Designing a nanobody against a bacterial ferredoxin domain

The nanobody covers a surface of a bacterial (2Fe-2S) ferredoxin domain-containing protein made of two helical stretches and their neighboring loops. Leucines and alanines give the patch a nonpolar character, and charged side chains lie among them. The structures are models, and every effect on binding described here comes from a calculation on the interface, with no experiment behind it.

The target sequence is MAPPLKAIGAEWQGAVLVCGKCTKKVGGGFGKKARTPLAKLLRKLLGLKKGRKAPLGIVETRCLGLCPKNAVAMIDARRPDQWLVVPKGADVAELAARIARVP

The starting nanobody is QVQLQESGGGLVQPGGSLRLSCAASGSTSSIDLMGWYRQVPGKERELVATINRNDDPHFADSARGRFTISRGNAKNTVYLQMNNLKPEDTAVYYCWSVNLGPGRSDTWGQGTQVTVSS

Predicted complex (target, then binder):
């Protein structure tokens, strides 16, 4: 019998995937000086702590295969068929509110 | 469950100020984010401001610099202070809250009319 998978509890009710390659290309891209990574700013706006006890996971990924100019690709995992392209310097407060709302 | 009650709307002259209040009741300890949207007839609701459970405020570009958002003493009341009001700010203002936890849900208030007119 192969060893069983070990399950570790978590409280994520969803996940947001943010392209790390896009983030690097725009130099962070967000916040007042346009140097704050999108994932970090979203966690701040939503009041999220890191780790599995947060209600929502925000994960910076390797390249997602969509490389927009001057923008960051992201996915709300609840709608994996609708990728979002977030322009550098965009109003992230509205994006954070959209992610928080029930679909 | 959460219930939201707005107050403080009304008629004001350009350049004036209004303070909107939103009182939350019910399961308020589960609220992760509260805020205000506004809606002009025929258009989609647009975000105005939010405040998270750490009292970090955030503003849409249209509100930045003129509006502030804060919480009351008991943390279940949220205020939107609107200064230097313009006719473009005329809309129905809705309080909104969200629980990011299990069952992820949001709640809307009934709205309060703000009219900026000479």
């Amino acid at each position: 019998m192969a060893p069983p998978l070990k399950a570790i509890g978590a409280e994520w009710q969803g996940a947001v995937l943010v392209c790390g390659k896009c983030t690097k290309k725009v130099g962070g891209g967000f916040g007042k000086k346009a140097r704050t990574p999108l994932a970090k700013l979203l966690r701040k706006l939503l009041g999220l702590k890191k780790g599995r006890k947060a209600p929502l996971g925000i994960v910076e990924t390797r390249c997602l295969g969509l490389c927009p100019k001057n923008a960051v690709a992201m996915i709300d995992a609840r709608r994996p068929d609708q990728w979002l392209v977030v322009p550098k310097g965009a109003d992230v407060a509205e994006l954070a509110a959209r992610i928080a709302r029930v679909p | 469950q959460v219930q939201l009650q707005e107050s403080g709307g009304g008629l004001v002259q350009p350049g004036g100020s209004l303070r909107l209040s939103c009182a939350a009741s019910g399961s308020t300890s589960s609220i992760d984010l509260m805020g205000w949207y506004r809606q002009v007839p025929g258009k989609e609701r647009e975000l105005v401001a939010t405040i998270n459970r750490n009292d970090d405020p955030h503003f849409a570009d249209s509100a930045r610099g003129r509006f502030t958002i804060s919480r009351g003493n008991a943390k279940n009341t949220v205020y939107l202070q609107m200064n230097n009001l313009k006719p473009e700010d005329t809309a129905v203002y809705y309080c909104w809250s969200v629980n990011l936890g299990p069952g992820r849900s949001d709640t809307w208030g009934q709205g309060t009319q703000v009219t900026v007119s000479s």

Numbering is sequential along each chain and follows no antibody scheme. Initially, the binder's CDR2 meets target Lys44, Leu45 and Gly47. Its CDR3 runs from target Gln13 and Pro55 to the chain's end around Ala100 and Arg101, while framework Leu47 rests against target Ala93, Glu94 and Ala97.

The first design carries Phe59→Ile/Leu100→Tyr/Ser105→Met and is computed to be favorable. Binder Leu100 reached only target Pro55 and Ala100. The tyrosine keeps both, extends to Leu46, Leu48 and Leu56, and hydrogen-bonds to the Leu46 backbone, as suits a large ring with a polar tip. Ile59 gives up the phenylalanine's faint contact with target Asp91 and Ala93, and Met105, like the serine, only grazes target Val102. Binder His58 also gains a hydrogen bond to target Asp91. The tyrosine is the likeliest contributor, though it is not tested alone, and all three substitutions carry forward.

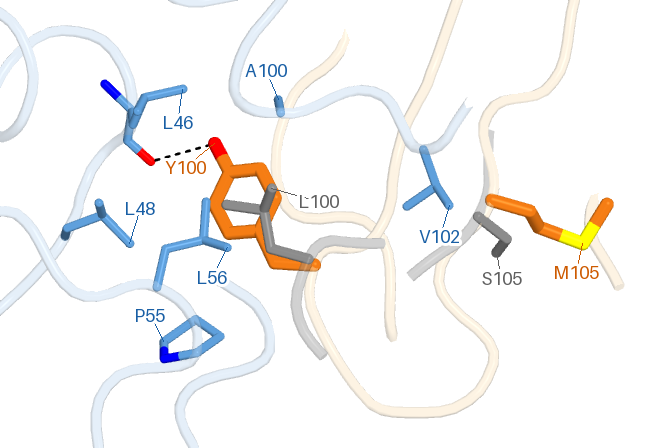
Leu100→Tyr and Ser105→Met near target Leu46, Leu48, Pro55, Ala100 and Val102, with old side chains gray, new ones orange and target residues blue. In every panel, a dashed line is a polar contact in that particular model; only those that persist from model to model count as bonds in the text.

Adding Asp56→Tyr/Val98→Leu/Gly103→Pro/Asp106→Glu is also computed to be favorable. Binder position 56 trades a salt bridge with target Lys44 for ring contact with Lys44 and Leu45; a lysine's long stem offers a nonpolar surface as well as a charged tip. Leu98 extends the valine's contact with target Ala100 to Arg101, and Glu106 keeps the aspartate's salt bridge to that arginine, which now also hydrogen-bonds to framework Tyr37. Binder position 103 has no lasting contact before or after, though proline may stiffen the loop. The four share the credit, and this becomes the best design so far.

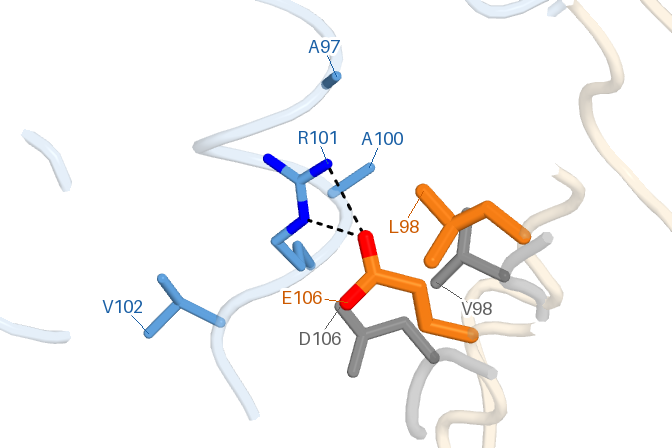
Val98→Leu and Asp106→Glu beside target Ala97, Ala100, Arg101 and Val102.

Leu33→Phe/Tyr56→Phe/His58→Tyr/Gly101→Gln is computed to be strongly unfavorable, and the model no longer places the binder reliably. Binder His58 had hydrogen-bonded to target Asp91 while lying against Leu45 and Ala93, a space that may not suit a longer ring. Position 56 loses only a hydroxyl, whereas Leu33 and Gly101, both marginal contacts, gain bulk. No single culprit can be identified.

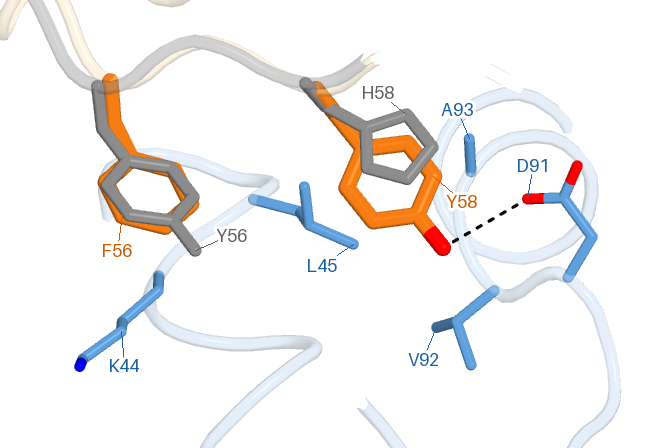
His58→Tyr and Tyr56→Phe near target Lys44, Leu45, Asp91 and Ala93.

Ile59→Leu alone comes out as unfavorable in the calculation. Either isomer only brushes target Asp91, so direct contact does not explain the result. Binder Tyr37 loses its hydrogen bonds to target Glu94 and Arg101, which may reflect a small shift in how the framework sits. Ile59 stays.

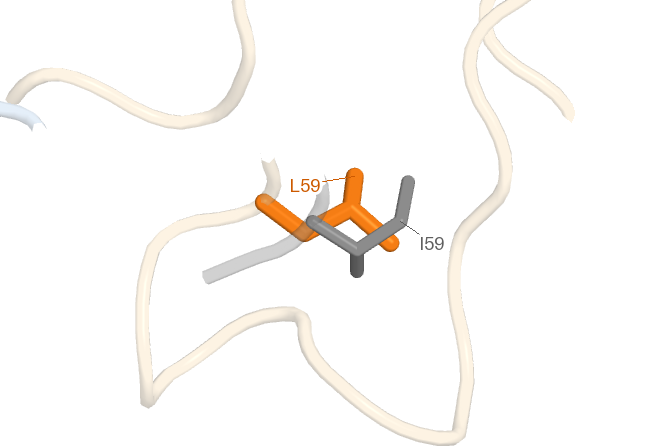
Ile59→Leu, with no target residue near enough to be drawn.

With Leu33→Ile/Leu98→Glu/Gly101→Asn/Pro102→Leu, the computed effect is strongly unfavorable, and no dependable binding arrangement emerges. The glutamate puts a charge where binder Leu98 lay against target Ala100 and Arg101, and the arginine may not repay the cost of burying it. Replacing binder Gly101 and Pro102 could also reshape the turn that meets target Gln13.

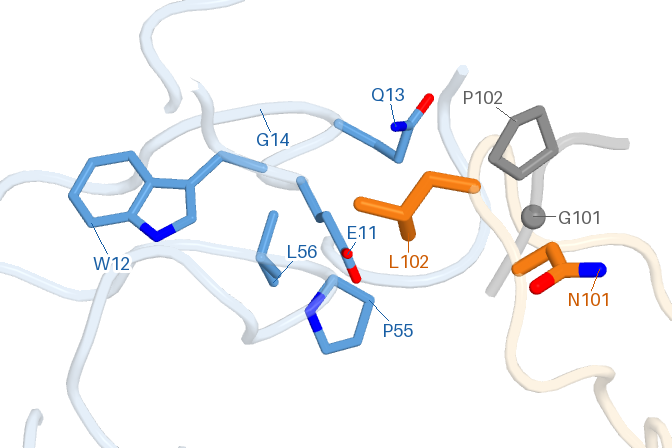
Pro102→Leu and Gly101→Asn, overlaid on the earlier design's pose, near target Trp12, Gln13 and Pro55.

Asn52→Tyr/Arg104→Gln/Glu106→Gln is likewise computed to be highly unfavorable, leaving the binder's position uncertain. Binder Asn52 had hydrogen-bonded to the backbone of target Lys44 and Leu45, a close fit that a bulky ring could hardly reproduce. Gln106 cannot form the glutamate's salt bridge with target Arg101, and Gln104 replaces a residue bonded to that arginine's backbone. Either side of the interface could be responsible.

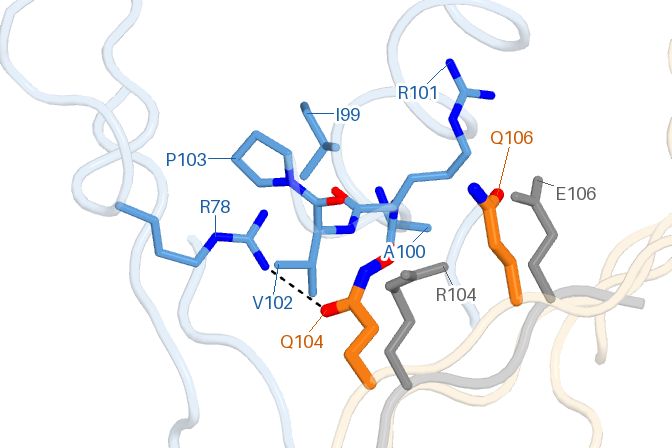
Arg104→Gln and Glu106→Gln near target Arg78, Arg101 and Pro103.

The design with Leu33→Arg/Tyr56→Ile/Arg104→Lys/Glu106→Gly is computed to be very unfavorable and cannot be docked with confidence. Glycine removes the acidic partner of target Arg101, and isoleucine replaces the ring lying along target Lys44 and Leu45. Lys104 conserves a charge, but Arg33 introduces one beside target Leu45 and Leu46. Any of these could contribute.

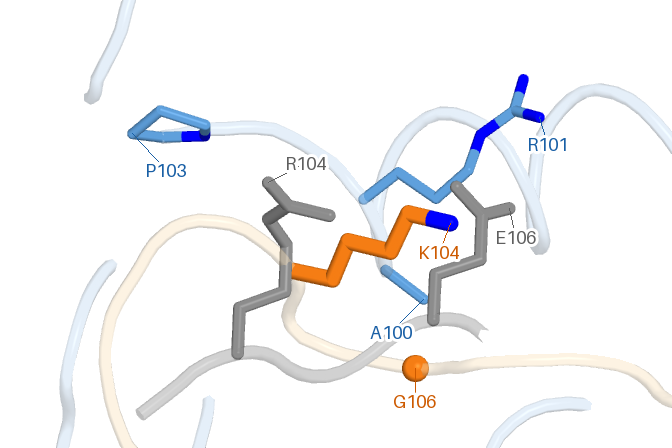
Arg104→Lys and Glu106→Gly beside target Ala100, Arg101 and Pro103.

For Leu33→Asn/Tyr56→Val/Leu98→Ile/Tyr100→Asn, the calculation gives a large unfavorable change, with no trustworthy complex. Both tyrosines give way to much smaller residues. A short, polar asparagine seems poorly suited to the surface that binder Tyr100 covered on target Leu46, Leu48, Pro55 and Ala100, although the other substitutions prevent a firm assignment.

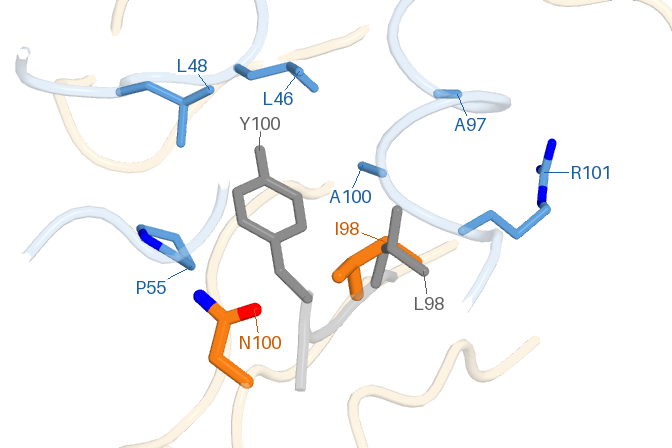
Tyr100→Asn and Leu98→Ile, superimposed on the earlier pose, with target Leu46, Leu48, Pro55, Ala100 and Arg101.

Asn54→His/Leu98→Asp/Tyr100→Trp/Arg104→Glu is computed to be strongly unfavorable, again without a settled placement. Binder Asn54 had only skimmed target Gly47, so the CDR3 changes are the more natural suspects. Tryptophan is wider than tyrosine and lacks its hydroxyl, Asp98 brings charge to target Ala100, and Glu104 reverses a charge next to the target's Arg101 backbone.

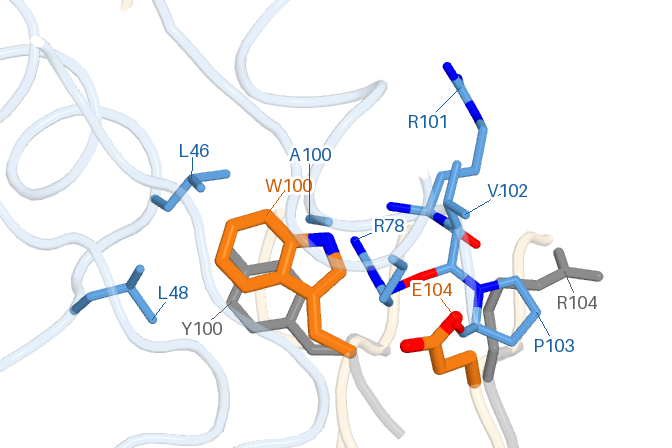
Tyr100→Trp and Arg104→Glu, laid onto the earlier pose, near target Leu46, Leu48, Arg78 and Arg101.

The single substitution Asn52→Asp is computed to be strongly unfavorable, enough to leave the model unsure where the binder sits. Here the cause is isolated. The asparagine bonded to the backbone of target Lys44 and Leu45 and nestled against Leu46 and Gly47, at the end of a helix where carbonyl oxygens are typically exposed. Aspartate has nearly the same shape, but it cannot donate hydrogen bonds and its charge would repel those oxygens. This site probably needs a compact donor, which would also fit the earlier result with tyrosine.

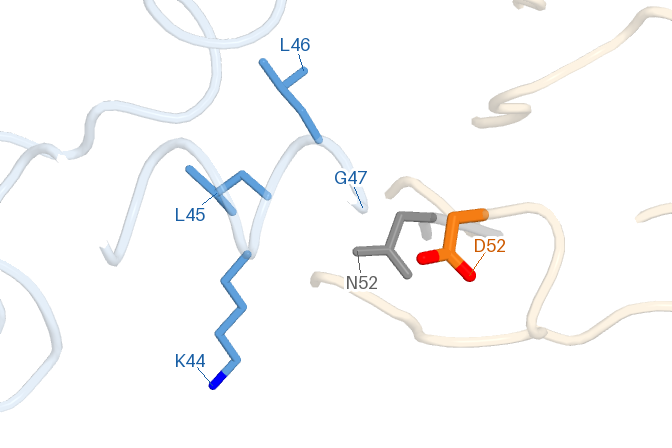
Asn52→Asp beside target Lys44, Leu45, Leu46 and Gly47.

Tyr56→Glu/Ile59→Phe/Leu98→Val/Tyr100→Leu is unfavorable by computation. Glu56 forms a salt bridge with target Lys44 but gives up Leu45, and Val98 no longer reaches target Arg101. Leu100 retreats to target Pro55 and Ala100, losing Leu48 and the hydrogen bond to Leu46. Phe59 touches the target only lightly, and binder Tyr37 loses its bonds. The salt bridge apparently does not make up for these losses.

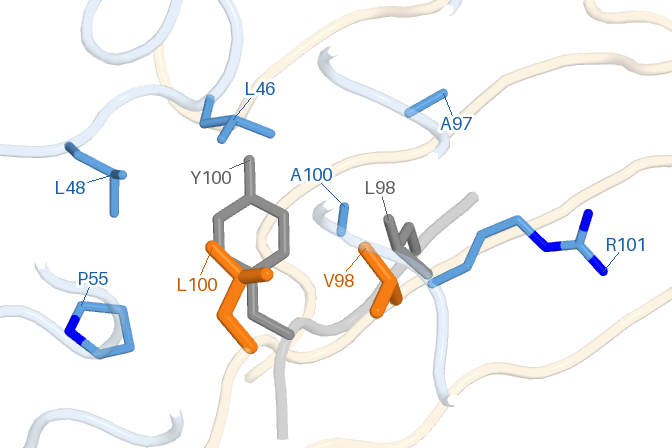
Tyr100→Leu and Leu98→Val with target Leu46, Leu48, Pro55, Ala100 and Arg101.

Making Tyr56→Glu/Leu98→Val/Tyr100→Leu while keeping Ile59 is computed to be strongly unfavorable. The three new side chains make the same contacts as in the previous design, and binder Arg104 additionally loses its bond to the target's Arg101 backbone. The two designs differ only at position 59, so phenylalanine seems to serve better than isoleucine in this background. Its slight contacts do not explain why.

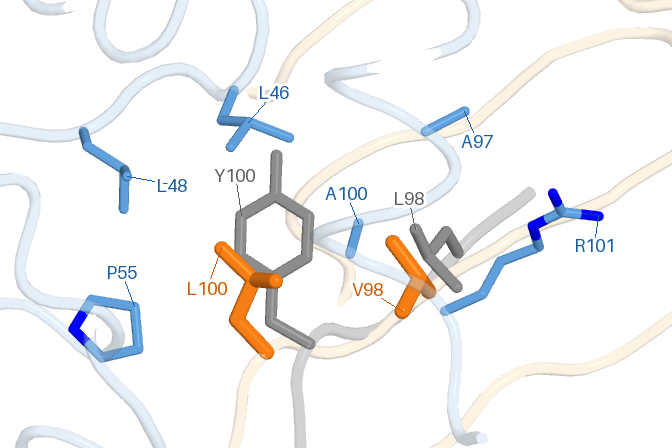
Tyr100→Leu and Leu98→Val in the design retaining Ile59, near target Leu46, Pro55, Ala100 and Arg101.

A large unfavorable effect is computed for Leu33→Phe/Asn52→Asp/Tyr100→Asn, whose binding geometry is unresolved. Asp52 was sufficient for such a result by itself. The design therefore says little about enlarging binder Leu33 beside target Leu45, or about removing the ring at position 100.

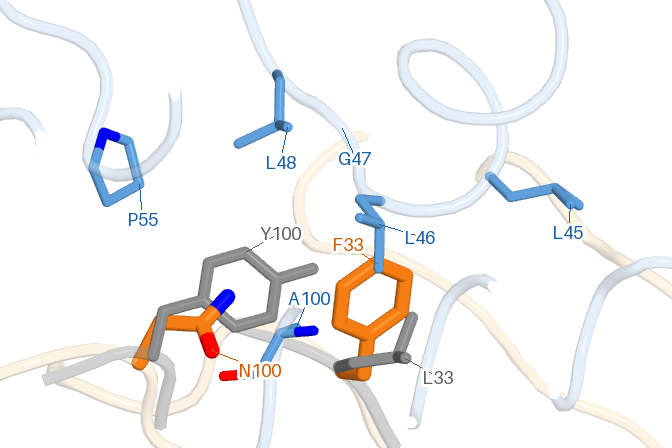
Tyr100→Asn and Leu33→Phe, overlaid on the earlier pose, near target Leu45, Leu46, Leu48 and Pro55.

Arg53→Ile/Tyr56→Asp/Tyr100→Phe is computed to be markedly unfavorable. Phe100 keeps the tyrosine's nonpolar contacts but loses the hydrogen bond to the backbone of target Leu46. Asp56 again exchanges ring contact for a salt bridge with target Lys44, and Ile53 just reaches target Gly47, where the arginine had no persistent partner. Binder Tyr37 also lets go of target Arg101. The result suggests value in the hydroxyl at 100 or the ring at 56, without separating them from the change at 53.

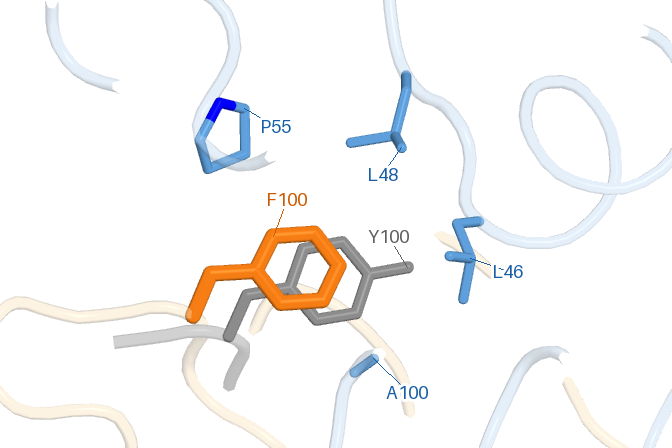
Tyr100→Phe against target Leu46, Leu48, Pro55 and Ala100.

Leu98→Ala is computed to be essentially neutral. Alanine still touches target Ala100 but not Arg101, and binder Trp96 picks up contact with both, perhaps compensating. Binder Tyr37 loses its hydrogen bonds here too, so their loss need not be costly and is a doubtful explanation for earlier setbacks. Bulk at 98 appears dispensable, though the best design so far keeps leucine.

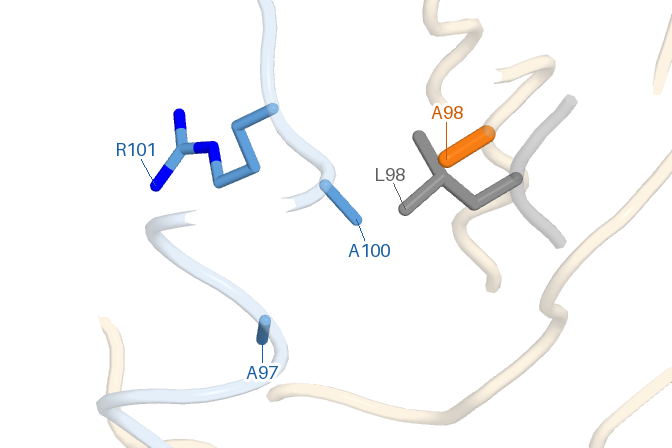
Leu98→Ala beside target Ala97, Ala100 and Arg101.

Arg104→Pro is computed to be favorable. The arginine touched target Arg101 and hydrogen-bonded to its backbone; proline gives up that bond but rests against both Arg101 and target Pro103. Binder Tyr100 also gains a backbone hydrogen bond to target Gln13. Following the binder's own Pro103, a second proline may hold CDR3 in a suitable shape, and it removes a positive charge from beside a target arginine. The substitution is kept.

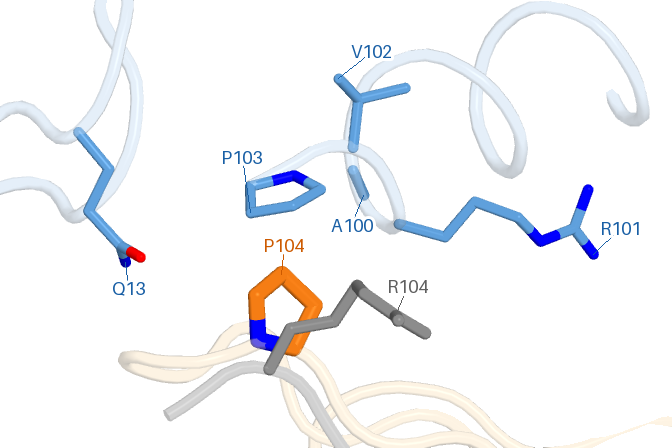
Arg104→Pro near target Gln13, Arg101, Val102 and Pro103.

This design is the best overall, with a confidently modelled interface and a large predicted improvement over the start. It carries Asp56→Tyr/Phe59→Ile/Val98→Leu/Leu100→Tyr/Gly103→Pro/Arg104→Pro/Ser105→Met/Asp106→Glu.

Its sequence is QVQLQESGGGLVQPGGSLRLSCAASGSTSSIDLMGWYRQVPGKERELVATINRNDYPHIADSARGRFTISRGNAKNTVYLQMNNLKPEDTAVYYCWSLNYGPPPMETWGQGTQVTVSS

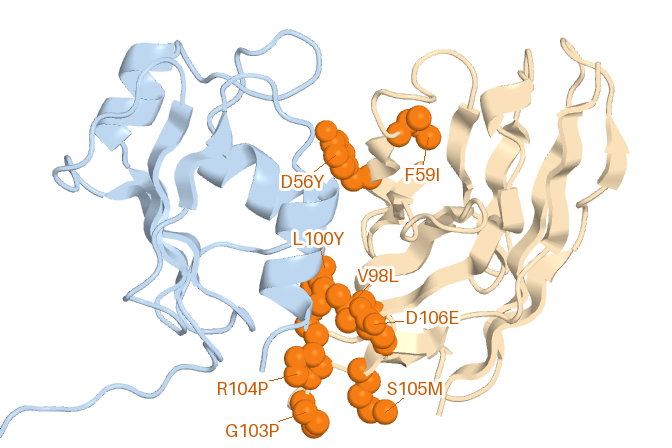
The whole final complex, with the target pale blue, the binder pale orange and side chains that differ from the start as orange spheres.

For this target, the predictions favor a binder that covers nonpolar surface while satisfying exposed backbone. The clearest preference is for asparagine at binder position 52, bonded to target Lys44 and Leu45. Tyrosine suits position 100, where it spans target Leu46, Leu48, Pro55 and Ala100 and adds a hydrogen bond, and position 56, along target Lys44 and Leu45, though both preferences rest on combined substitutions. His58 and Tyr37 supply polar partners for target Asp91 and Glu94. Around target Arg101, the models favor proline at 104, retain an acid at 106, and accept leucine or alanine at 98.

The predictions argue most directly against aspartate at 52 and leucine at 59. More tentatively, they disfavor acids at 56 or 98, small side chains at 100, and removing the charge at 106.